# Fitting a helical minibinder to a Pseudomonas RloB domain protein

A surface that mixes charged side chains, histidines, leucines and exposed loop backbone poses a chemical problem: a binder must cover the nonpolar parts while compensating polar groups for the water they lose. Here that surface belongs to an RloB domain-containing protein from Pseudomonas, and a 65-residue minibinder meets it with two helices. All structures and outcomes below are computed, not measured.

Target sequence: MARNASSFARGEPKFAFEKKILVLCEDTKSGKQYLQEAADHFRAALVVEVAHAGVTHPSGIVEHAIQRQKKFDEVYCAIDRDSHVCFNKALDMAHAHKKITVVPSYPSFEFWILLHFGYCRKPFNRTGTRSPGAGVIKEIKTHPLLSDYDKGKDRSYFHELLGEPFNTARKMAPKVLQDAKDSNQLNPSTEIHLLIDKFELLSEPQLK

Starting binder: QEEQYVEAMEQVWQLIQEVYAQLAAARGSGSRAEAKALWARLRALFKQYRQLREELREYRERQAQ

In silico complex, binder last:
């Protein structure tokens, strides 16, 4: 039954306050915490739910989105390319569902964090035992503000980076993405800035 | 009762904005200890804000029943 216009609803609810947008993250604390705090910052969290998918691999995150999409108008999957064999499968799965949009990062969400410190087009490839994502973290840790960065910690990285670093990331990510597309080399790049822009668009200037 | 939730949320939001201003000042002075305390306070205020938001959501759902 339509919740606002169902059956014998005597006086439809004046404030049908439901989450309309789901953001699914891989099962790491830093990414989910960051995006939750960003949504809170813009006051978008009245309509945006940010949640772990319970897994870290891309096709599993999209499968979770497919299972949950009925309750939402839009679902965004923040997924990492890294070395996942299922990455292209995840893109294909999401494409079959008009509510689901992939928000990819090459190699990982941490590239978005790195862009808080300026422009970067340095590719991040596996080197010996170090994954591409681990290489990004190593680069992050060369910056004093985040020399102890740990994606598994429950820490307010969004608030620590708020201000000029956050503005820098928002300026640099679209430039990096365009350069990646122009060179047909997506490593490195990220679309997280588009999700942040979505949060800002959804922001409430004042509670009504 | 809905207005009470909204008013409480706006009060917490004002406190959050005050902490943002204090944090900007602490970054200019380079005081890591002060910034760390302000981050902890900010986390607590956002937890309170989220709790009020959830209570308002639940109140509105009950009114829609």
């Amino acid at each position: 039954m339509a919740r606002n216009a169902s059956s014998f609803a005597r006086g439809e609810p004046k404030f049908a306050f439901e989450k309309k947008i789901l953001v699914l993250c891989e099962d790491t604390k830093s990414g989910k915490q960051y995006l939750q705090e960003a949504a809170d910052h813009f006051r978008a969290a009245l309509v945006v739910e940010v949640a772990h998918a319970g897994v870290t691999h891309p096709s599993g995150i999209v499968e979770h989105a497919i299972q949950r999409q009925k309750k939402f108008d839009e679902v965004y999957c923040a997924i990492d390319r890294d070395s996942h064999v299922c990455f292209n499968k995840a893109l294909d799965m999401a494409h079959a569902h008009k509510k689901i949009t992939v928000v990819p990062s090459y190699p990982s969400f941490e590239f978005w964090i790195l862009l808080h410190f300026g422009y970067c087009r340095k590719p991040f490839n596996r080197t010996g035992t170090r994954s591409p994502g681990a290489g990004v973290i190593k680069e992050i840790k060369t910056h004093p503000l985040l020399s102890d960065y740990d994606k598994g910690k429950d820490r307010s990285y969004f608030h620590e980076l708020l201000g000029e670093p956050f503005n820098t990331a928002r300026k640099m990510a679209p430039k990096v993405l365009q350069d990646a597309k122009d060179s047909n080399q997506l490593n490195p790049s990220t679309e997280i800035h588009l999700l942040i822009d979505k949060f800002e668009l959804l922001s409430e200037p004042q509670l009504k | 009762q809905e207005e009470q939730y909204v008013e409480a949320m706006e009060q917490v939001w004002q406190l959050i904005q005050e902490v943002y201003a204090q944090l900007a000042a602490a970054r200019g002075s380079g005081s890591r200890a002060e910034a760390k305390a302000l981050w902890a306070r900010l986390r607590a205020l956002f937890k309170q804000y989220r709790q009020l938001r959830e209570e308002l959501r639940e109140y509105r759902e009950r009114q829609a029943q």

Each round alters the template, meaning the best design so far, and is compared with it. Residues belong to the binder unless marked as the target's.

## Around the target's His159

Met9 on helix 1 rests against target Leu207, and Trp39 on helix 2 against target Glu160. Is the Met9Ile/Trp39Ile variant predicted to bind more strongly than the start? Yes, far more strongly, and it becomes the template.

Ile9 keeps target Leu207, while Ile39 meets both target His159 and Glu160. Binder Arg43 gains a salt bridge to target Glu37. A compact side chain at 39 may let the helix settle better, though this round cannot separate the two substitutions.

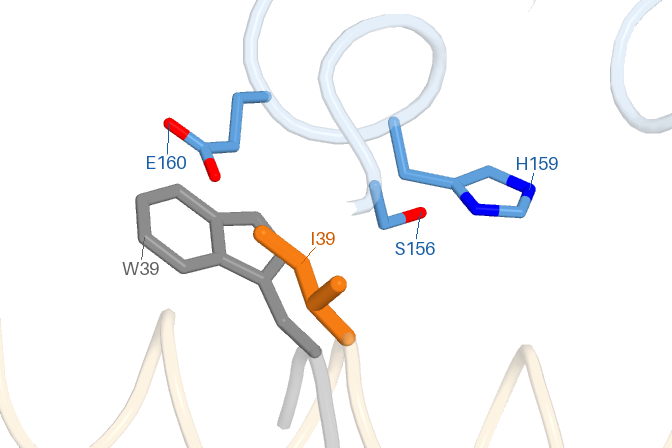
Trp39Ile beside target Ser156, His159 and Glu160, with the old side chain gray, the new one orange and target residues blue. Here and below, any dashes link polar atoms that lie close in one sampled model; the text counts only contacts that most of the models share.

Arg27 hydrogen-bonds to the backbone of target His159, Glu160 and Leu162. Is the Arg27Lys variant a weaker or stronger partner? Stronger, the prediction says, and Lys27 joins the template.

Lysine keeps those bonds, and elsewhere Glu10 gains a salt bridge to target Lys208. A compact ammonium group may suit the clustered backbone carbonyls better than a broad guanidinium.

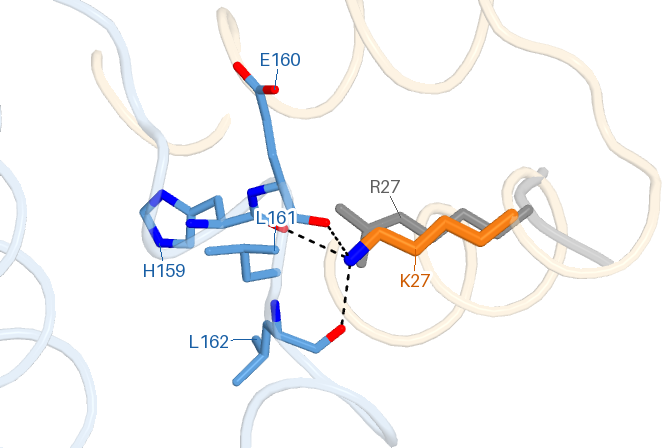
Arg27Lys with target His159, Glu160, Leu161 and Leu162.

Phe46 lies against target Asp40 and His159. Does the Phe46His variant bind more tightly than the template? No, it is predicted to bind about as tightly, so Phe46 stays.

Histidine keeps target Asp40 but loses target His159, while Tyr49 gains contact with target Arg43. These changes may offset each other.

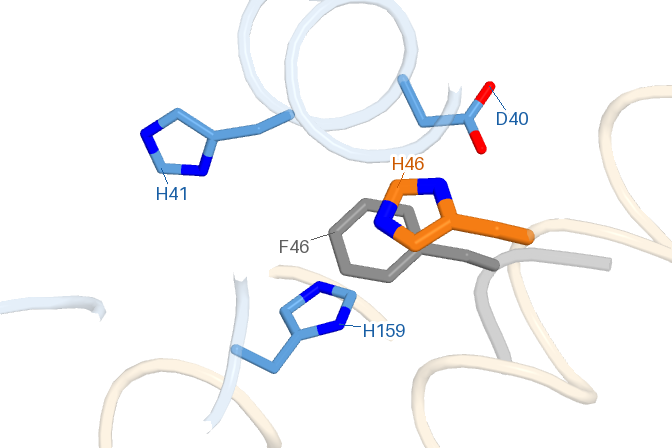
Phe46His with target Asp40, His41 and His159.

Ile39 touches target His159 and Glu160. Is the Ile39Phe variant predicted to bind more strongly? No, it appears to bind more weakly.

The ring keeps both partners and adds target Ser156, which binder Arg43 stops touching. A bulky aromatic probably crowds this corner, so touching more residues need not mean fitting better.

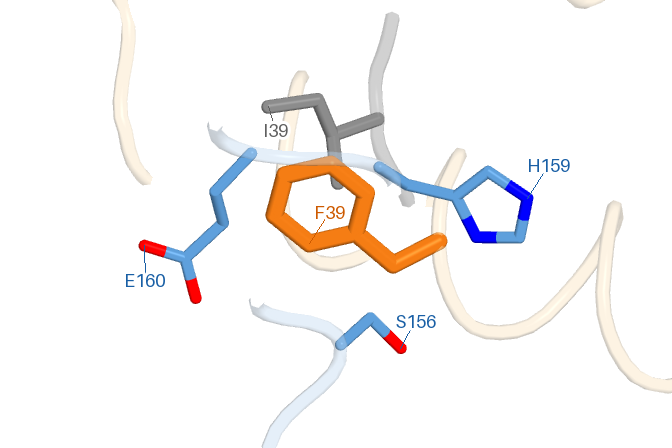
Ile39Phe with target Ser156, His159 and Glu160.

Leu23 only grazes target His159, whereas binder Arg43 forms salt bridges with target Glu37 and Asp154 and leans on target Ser156. Is the Leu23Ser/Arg43Ser variant a weaker or stronger partner? Far weaker, by prediction.

Ser23 makes no lasting contact, and Ser43 merely brushes the target. The lost charge pairing is a plausible cause, but removing leucine or placing two serines in helices could also contribute.

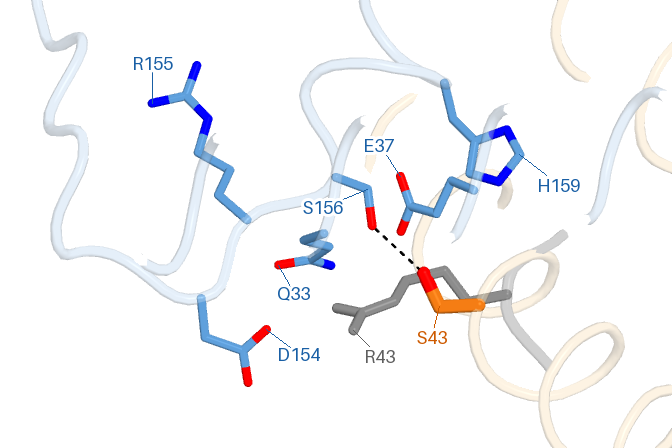
Arg43Ser amid target residues including Glu37, Asp154 and Ser156.

Leu42 sits against target His159. Does the Leu42Gly variant bind more tightly than the template? No, its modelled binding is far weaker.

Glycine loses that contact. It likely leaves a gap beside the histidine ring, and its flexibility may also loosen helix 2.

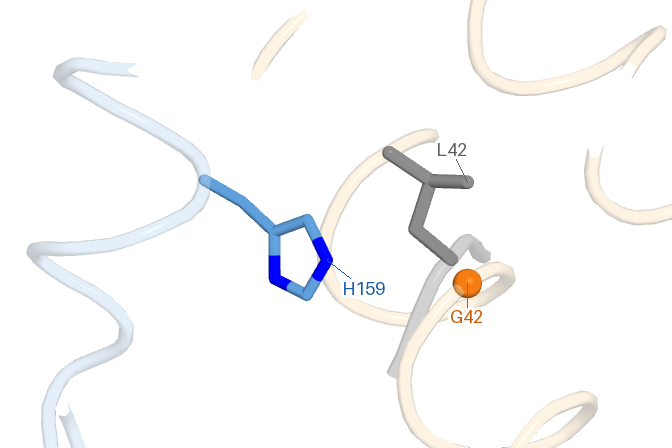
Leu42Gly beside target His159.

Lys27 bonds to the target backbone, and Ile39 covers target His159 and Glu160. Is the Lys27Tyr/Ile39Met variant predicted to bind more strongly? No, far more weakly.

The binder shifts. Tyr27 touches target His159 and Glu160 without the backbone bonds, and Met39 trades target Glu160 for target Ser156. Losing the bonds probably hurts, although methionine may share the blame.

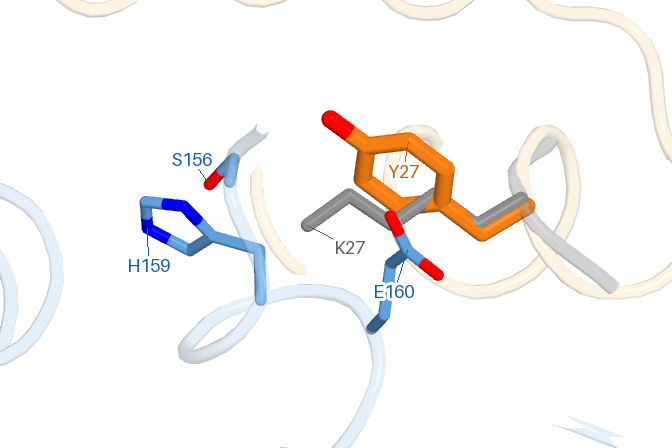
Lys27Tyr with target Ser156, His159 and Glu160, the old binder overlaid on the new pose.

## The target's His41, Arg43, Leu46 and C-terminal tail

Arg53 touches target Leu46 and Leu207, pairs with target Glu204 and bonds to the backbone of target Pro205. Arg60 bonds to the backbone of target Leu207. Is the Arg53Tyr/Arg60Leu variant a weaker or stronger partner? Apparently neither in the prediction, and the template stands.

In a shifted pose, both new residues meet target Phe17, and Tyr53 retains target Leu46 and hydrogen-bonds to target Glu204. New nonpolar contact may balance the lost polar bonds.

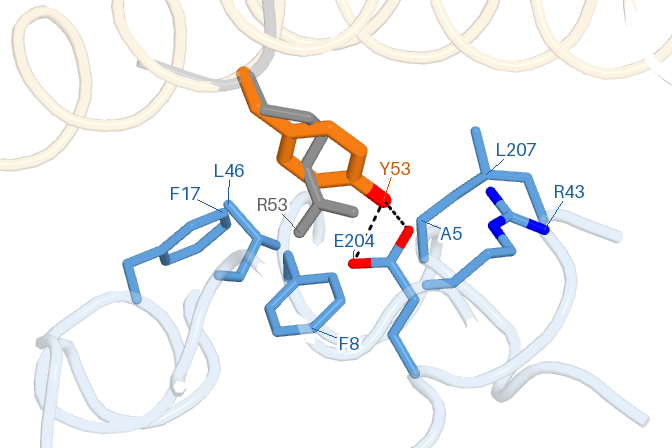
Arg53Tyr with target residues including Phe17, Leu46 and Glu204, the old binder overlaid on the new pose.

Trp13 lies against target Arg43. Does the Trp13Glu variant bind more tightly than the template? No, it is expected to bind less tightly.

Glu13 does form a salt bridge with that arginine. An exposed ion pair competes with water, however, and may be worth less than a broad aromatic face.

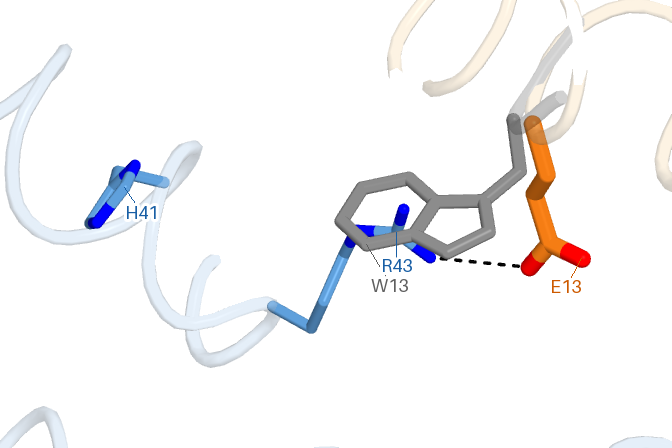
Trp13Glu with target His41 and Arg43.

Val6 touches target Leu207 and Lys208, while Ala33 has no regular partner on the target. Is the Val6Leu/Ala33Glu variant predicted to bind more strongly? No, it appears comparable, and neither substitution is kept.

The pose moves, Leu6 holds only target Leu207, and Glu33 stays unengaged. Both positions seem to allow some latitude.

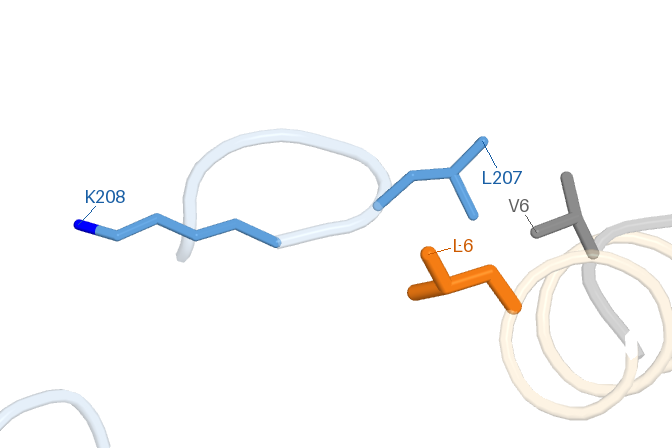
Val6Leu with target Leu207 and Lys208.

Tyr20 hydrogen-bonds to target His41 and nestles against it and target Leu162. Is the Tyr20Arg variant a weaker or stronger partner? Weaker, as modelled.

Arginine bonds to both the side chain and backbone of target His41 but loses target Leu162. Tyrosine's combination of ring and hydroxyl probably suits this partly nonpolar spot better.

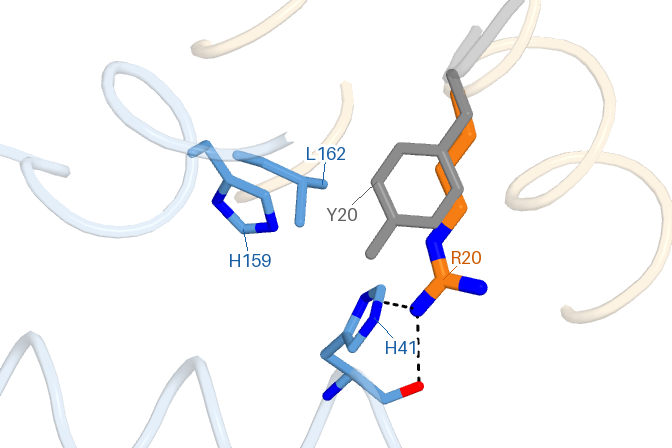
Tyr20Arg with target His41, His159 and Leu162.

Arg53 still spans target Leu46 and the target's tail. Does the Arg53Asn variant bind more tightly than the template? No, computed binding is about the same, and the template is unchanged.

The binder shifts, and Asn53 keeps only target Leu46. This suggests that arginine's links to the tail bring little net benefit.

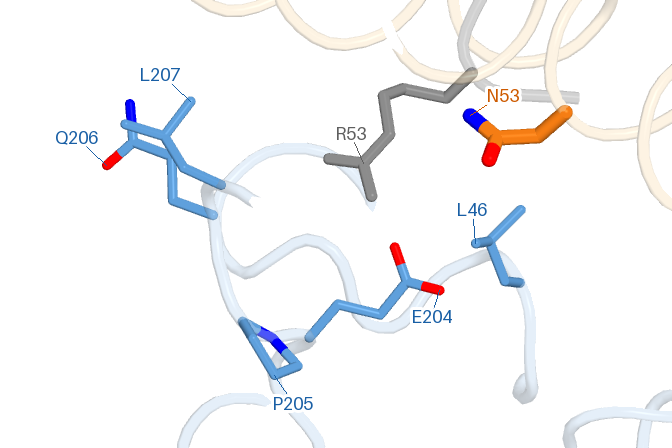
Arg53Asn with target Leu46 and target residues Glu204 through Leu207.

Arg53Gly removes the side chain that reaches target Leu46 and the tail. Is this variant predicted to bind more strongly? Yes, it appears to, and it becomes the template.

Gly53 scarcely reaches target Leu46. In the shifted pose, Tyr20 gains a hydrogen bond and contact with target His159, and Glu10 pairs with target Arg43 instead of target Lys208. Removing the side chain may permit a seating that asparagine does not, but the local contacts alone do not explain the gain.

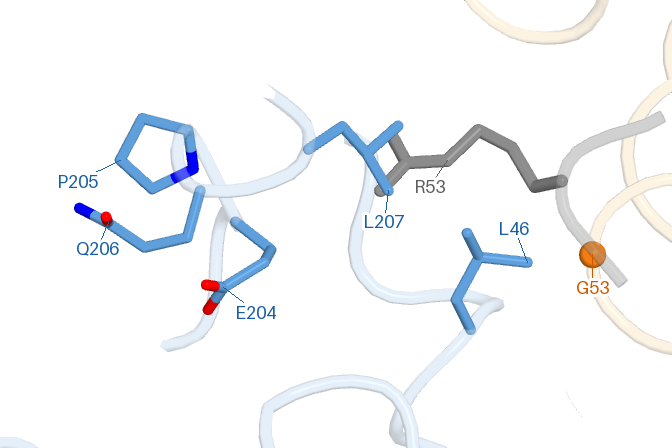
Arg53Gly with target Leu46 and target residues Glu204 through Leu207.

## Across the faces of both helices

Glu10 now pairs with target Arg43 and touches target Leu207, while Arg60 has no stable contact. Is the Glu10Tyr/Arg60Trp variant a weaker or stronger partner? Weaker, the calculation suggests.

The pose changes, with Tyr10 only skimming target Arg10 and Trp60 skimming target Phe17. Neither ring seems to repay the lost salt bridge, though their separate effects are unknown.

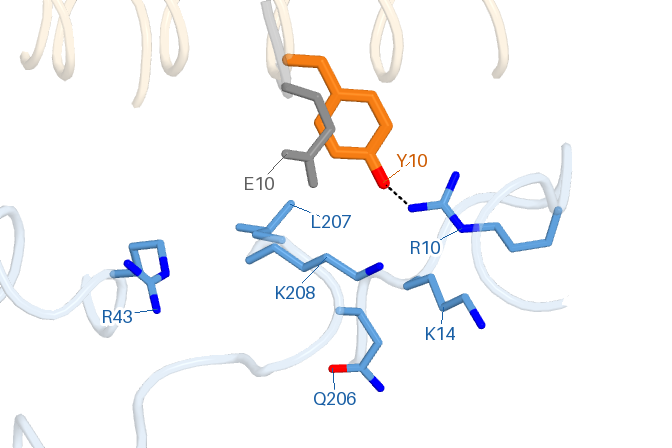
Glu10Tyr with target residues including Arg10, Arg43 and Leu207.

Ile39 rests on target His159 and Glu160, while Tyr49 hydrogen-bonds to target Arg43 and touches target Leu46. Does the Ile39His/Tyr49Trp variant bind more tightly than the template? No, far less tightly in the prediction.

His39 exchanges target Glu160 for target Ser156. Trp49 spreads over target Arg43, Ala45 and Leu46 without the hydrogen bond. A ring at 39 may again fit poorly, but either substitution could be responsible.

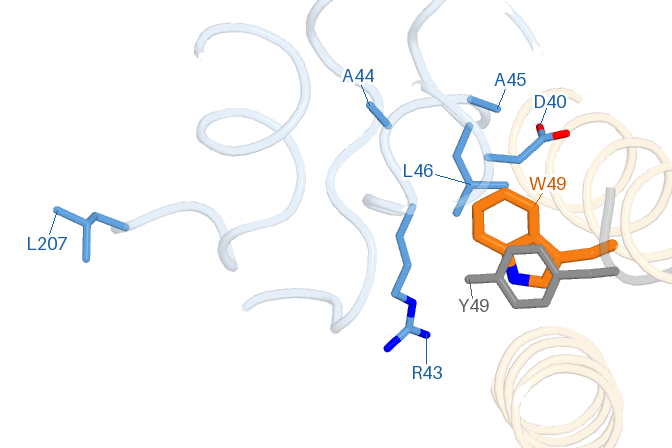
Tyr49Trp with target residues including Arg43, Ala45 and Leu46.

Trp13 continues to cover target Arg43. Is the Trp13Gln variant predicted to bind more strongly? No, it appears to bind far more weakly.

Glutamine hardly reaches target Arg43 or Leu207, the binder moves, and Glu10 and Tyr49 lose their bonds to that arginine. Together with Trp13Glu, this suggests that smaller polar side chains cannot replace the indole surface.

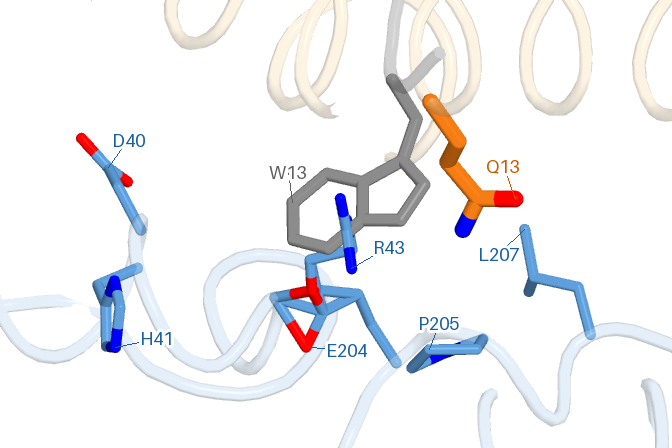
Trp13Gln with target residues including His41, Arg43 and Leu207.

Leu42 also contacts target His159 in the Gly53 template. Is the Leu42Gly variant a weaker or stronger partner in this setting? Far weaker again, by prediction.

Gly42 makes no persistent contact, and Tyr20 loses its hydrogen bonds to target His41 and His159. The same outcome on two templates suggests that leucine supports this part of the interface.

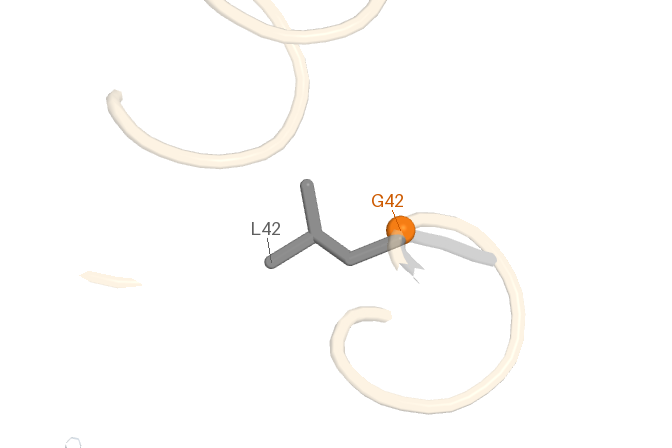
Leu42Gly with the old binder overlaid on the new pose and no target residue near enough to draw.

## The whole interface

The best design carries Met9Ile, Arg27Lys, Trp39Ile and Arg53Gly. Its interface is modelled with confidence, and it is predicted to bind far more strongly than the start.

Final binder: QEEQYVEAIEQVWQLIQEVYAQLAAAKGSGSRAEAKALIARLRALFKQYRQLGEELREYRERQAQ

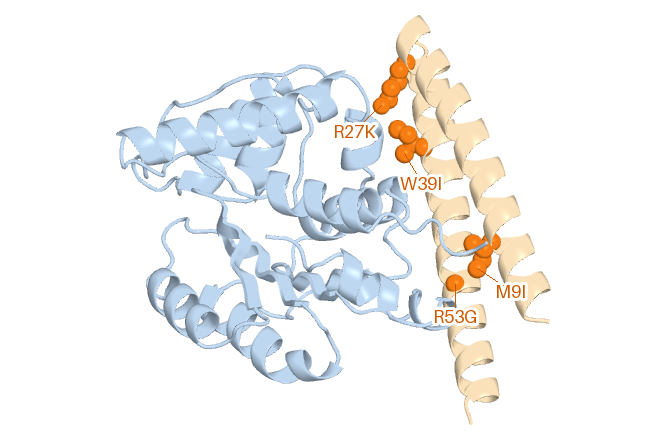
The final complex, with the target pale blue, the binder pale orange and side chains that differ from the start as orange spheres.

Around target His159, the predictions favor lysine at 27 for the backbone carbonyls, compact aliphatic isoleucine at 39, leucine at 42 and tyrosine at 20 for both packing and hydrogen bonding. At target Arg43 they favor the broad ring of Trp13. Binder Arg43 facing target Asp154, and Glu10 and Tyr49 facing target Arg43, also look worth keeping, although each is changed only alongside another residue.

Positions 6, 33, 46 and 60 tolerate some change, and position 53 does best with glycine. The predictions argue against phenylalanine at 39, glycine at 42, arginine at 20 and smaller polar residues at 13, even when a replacement offers a new contact or salt bridge.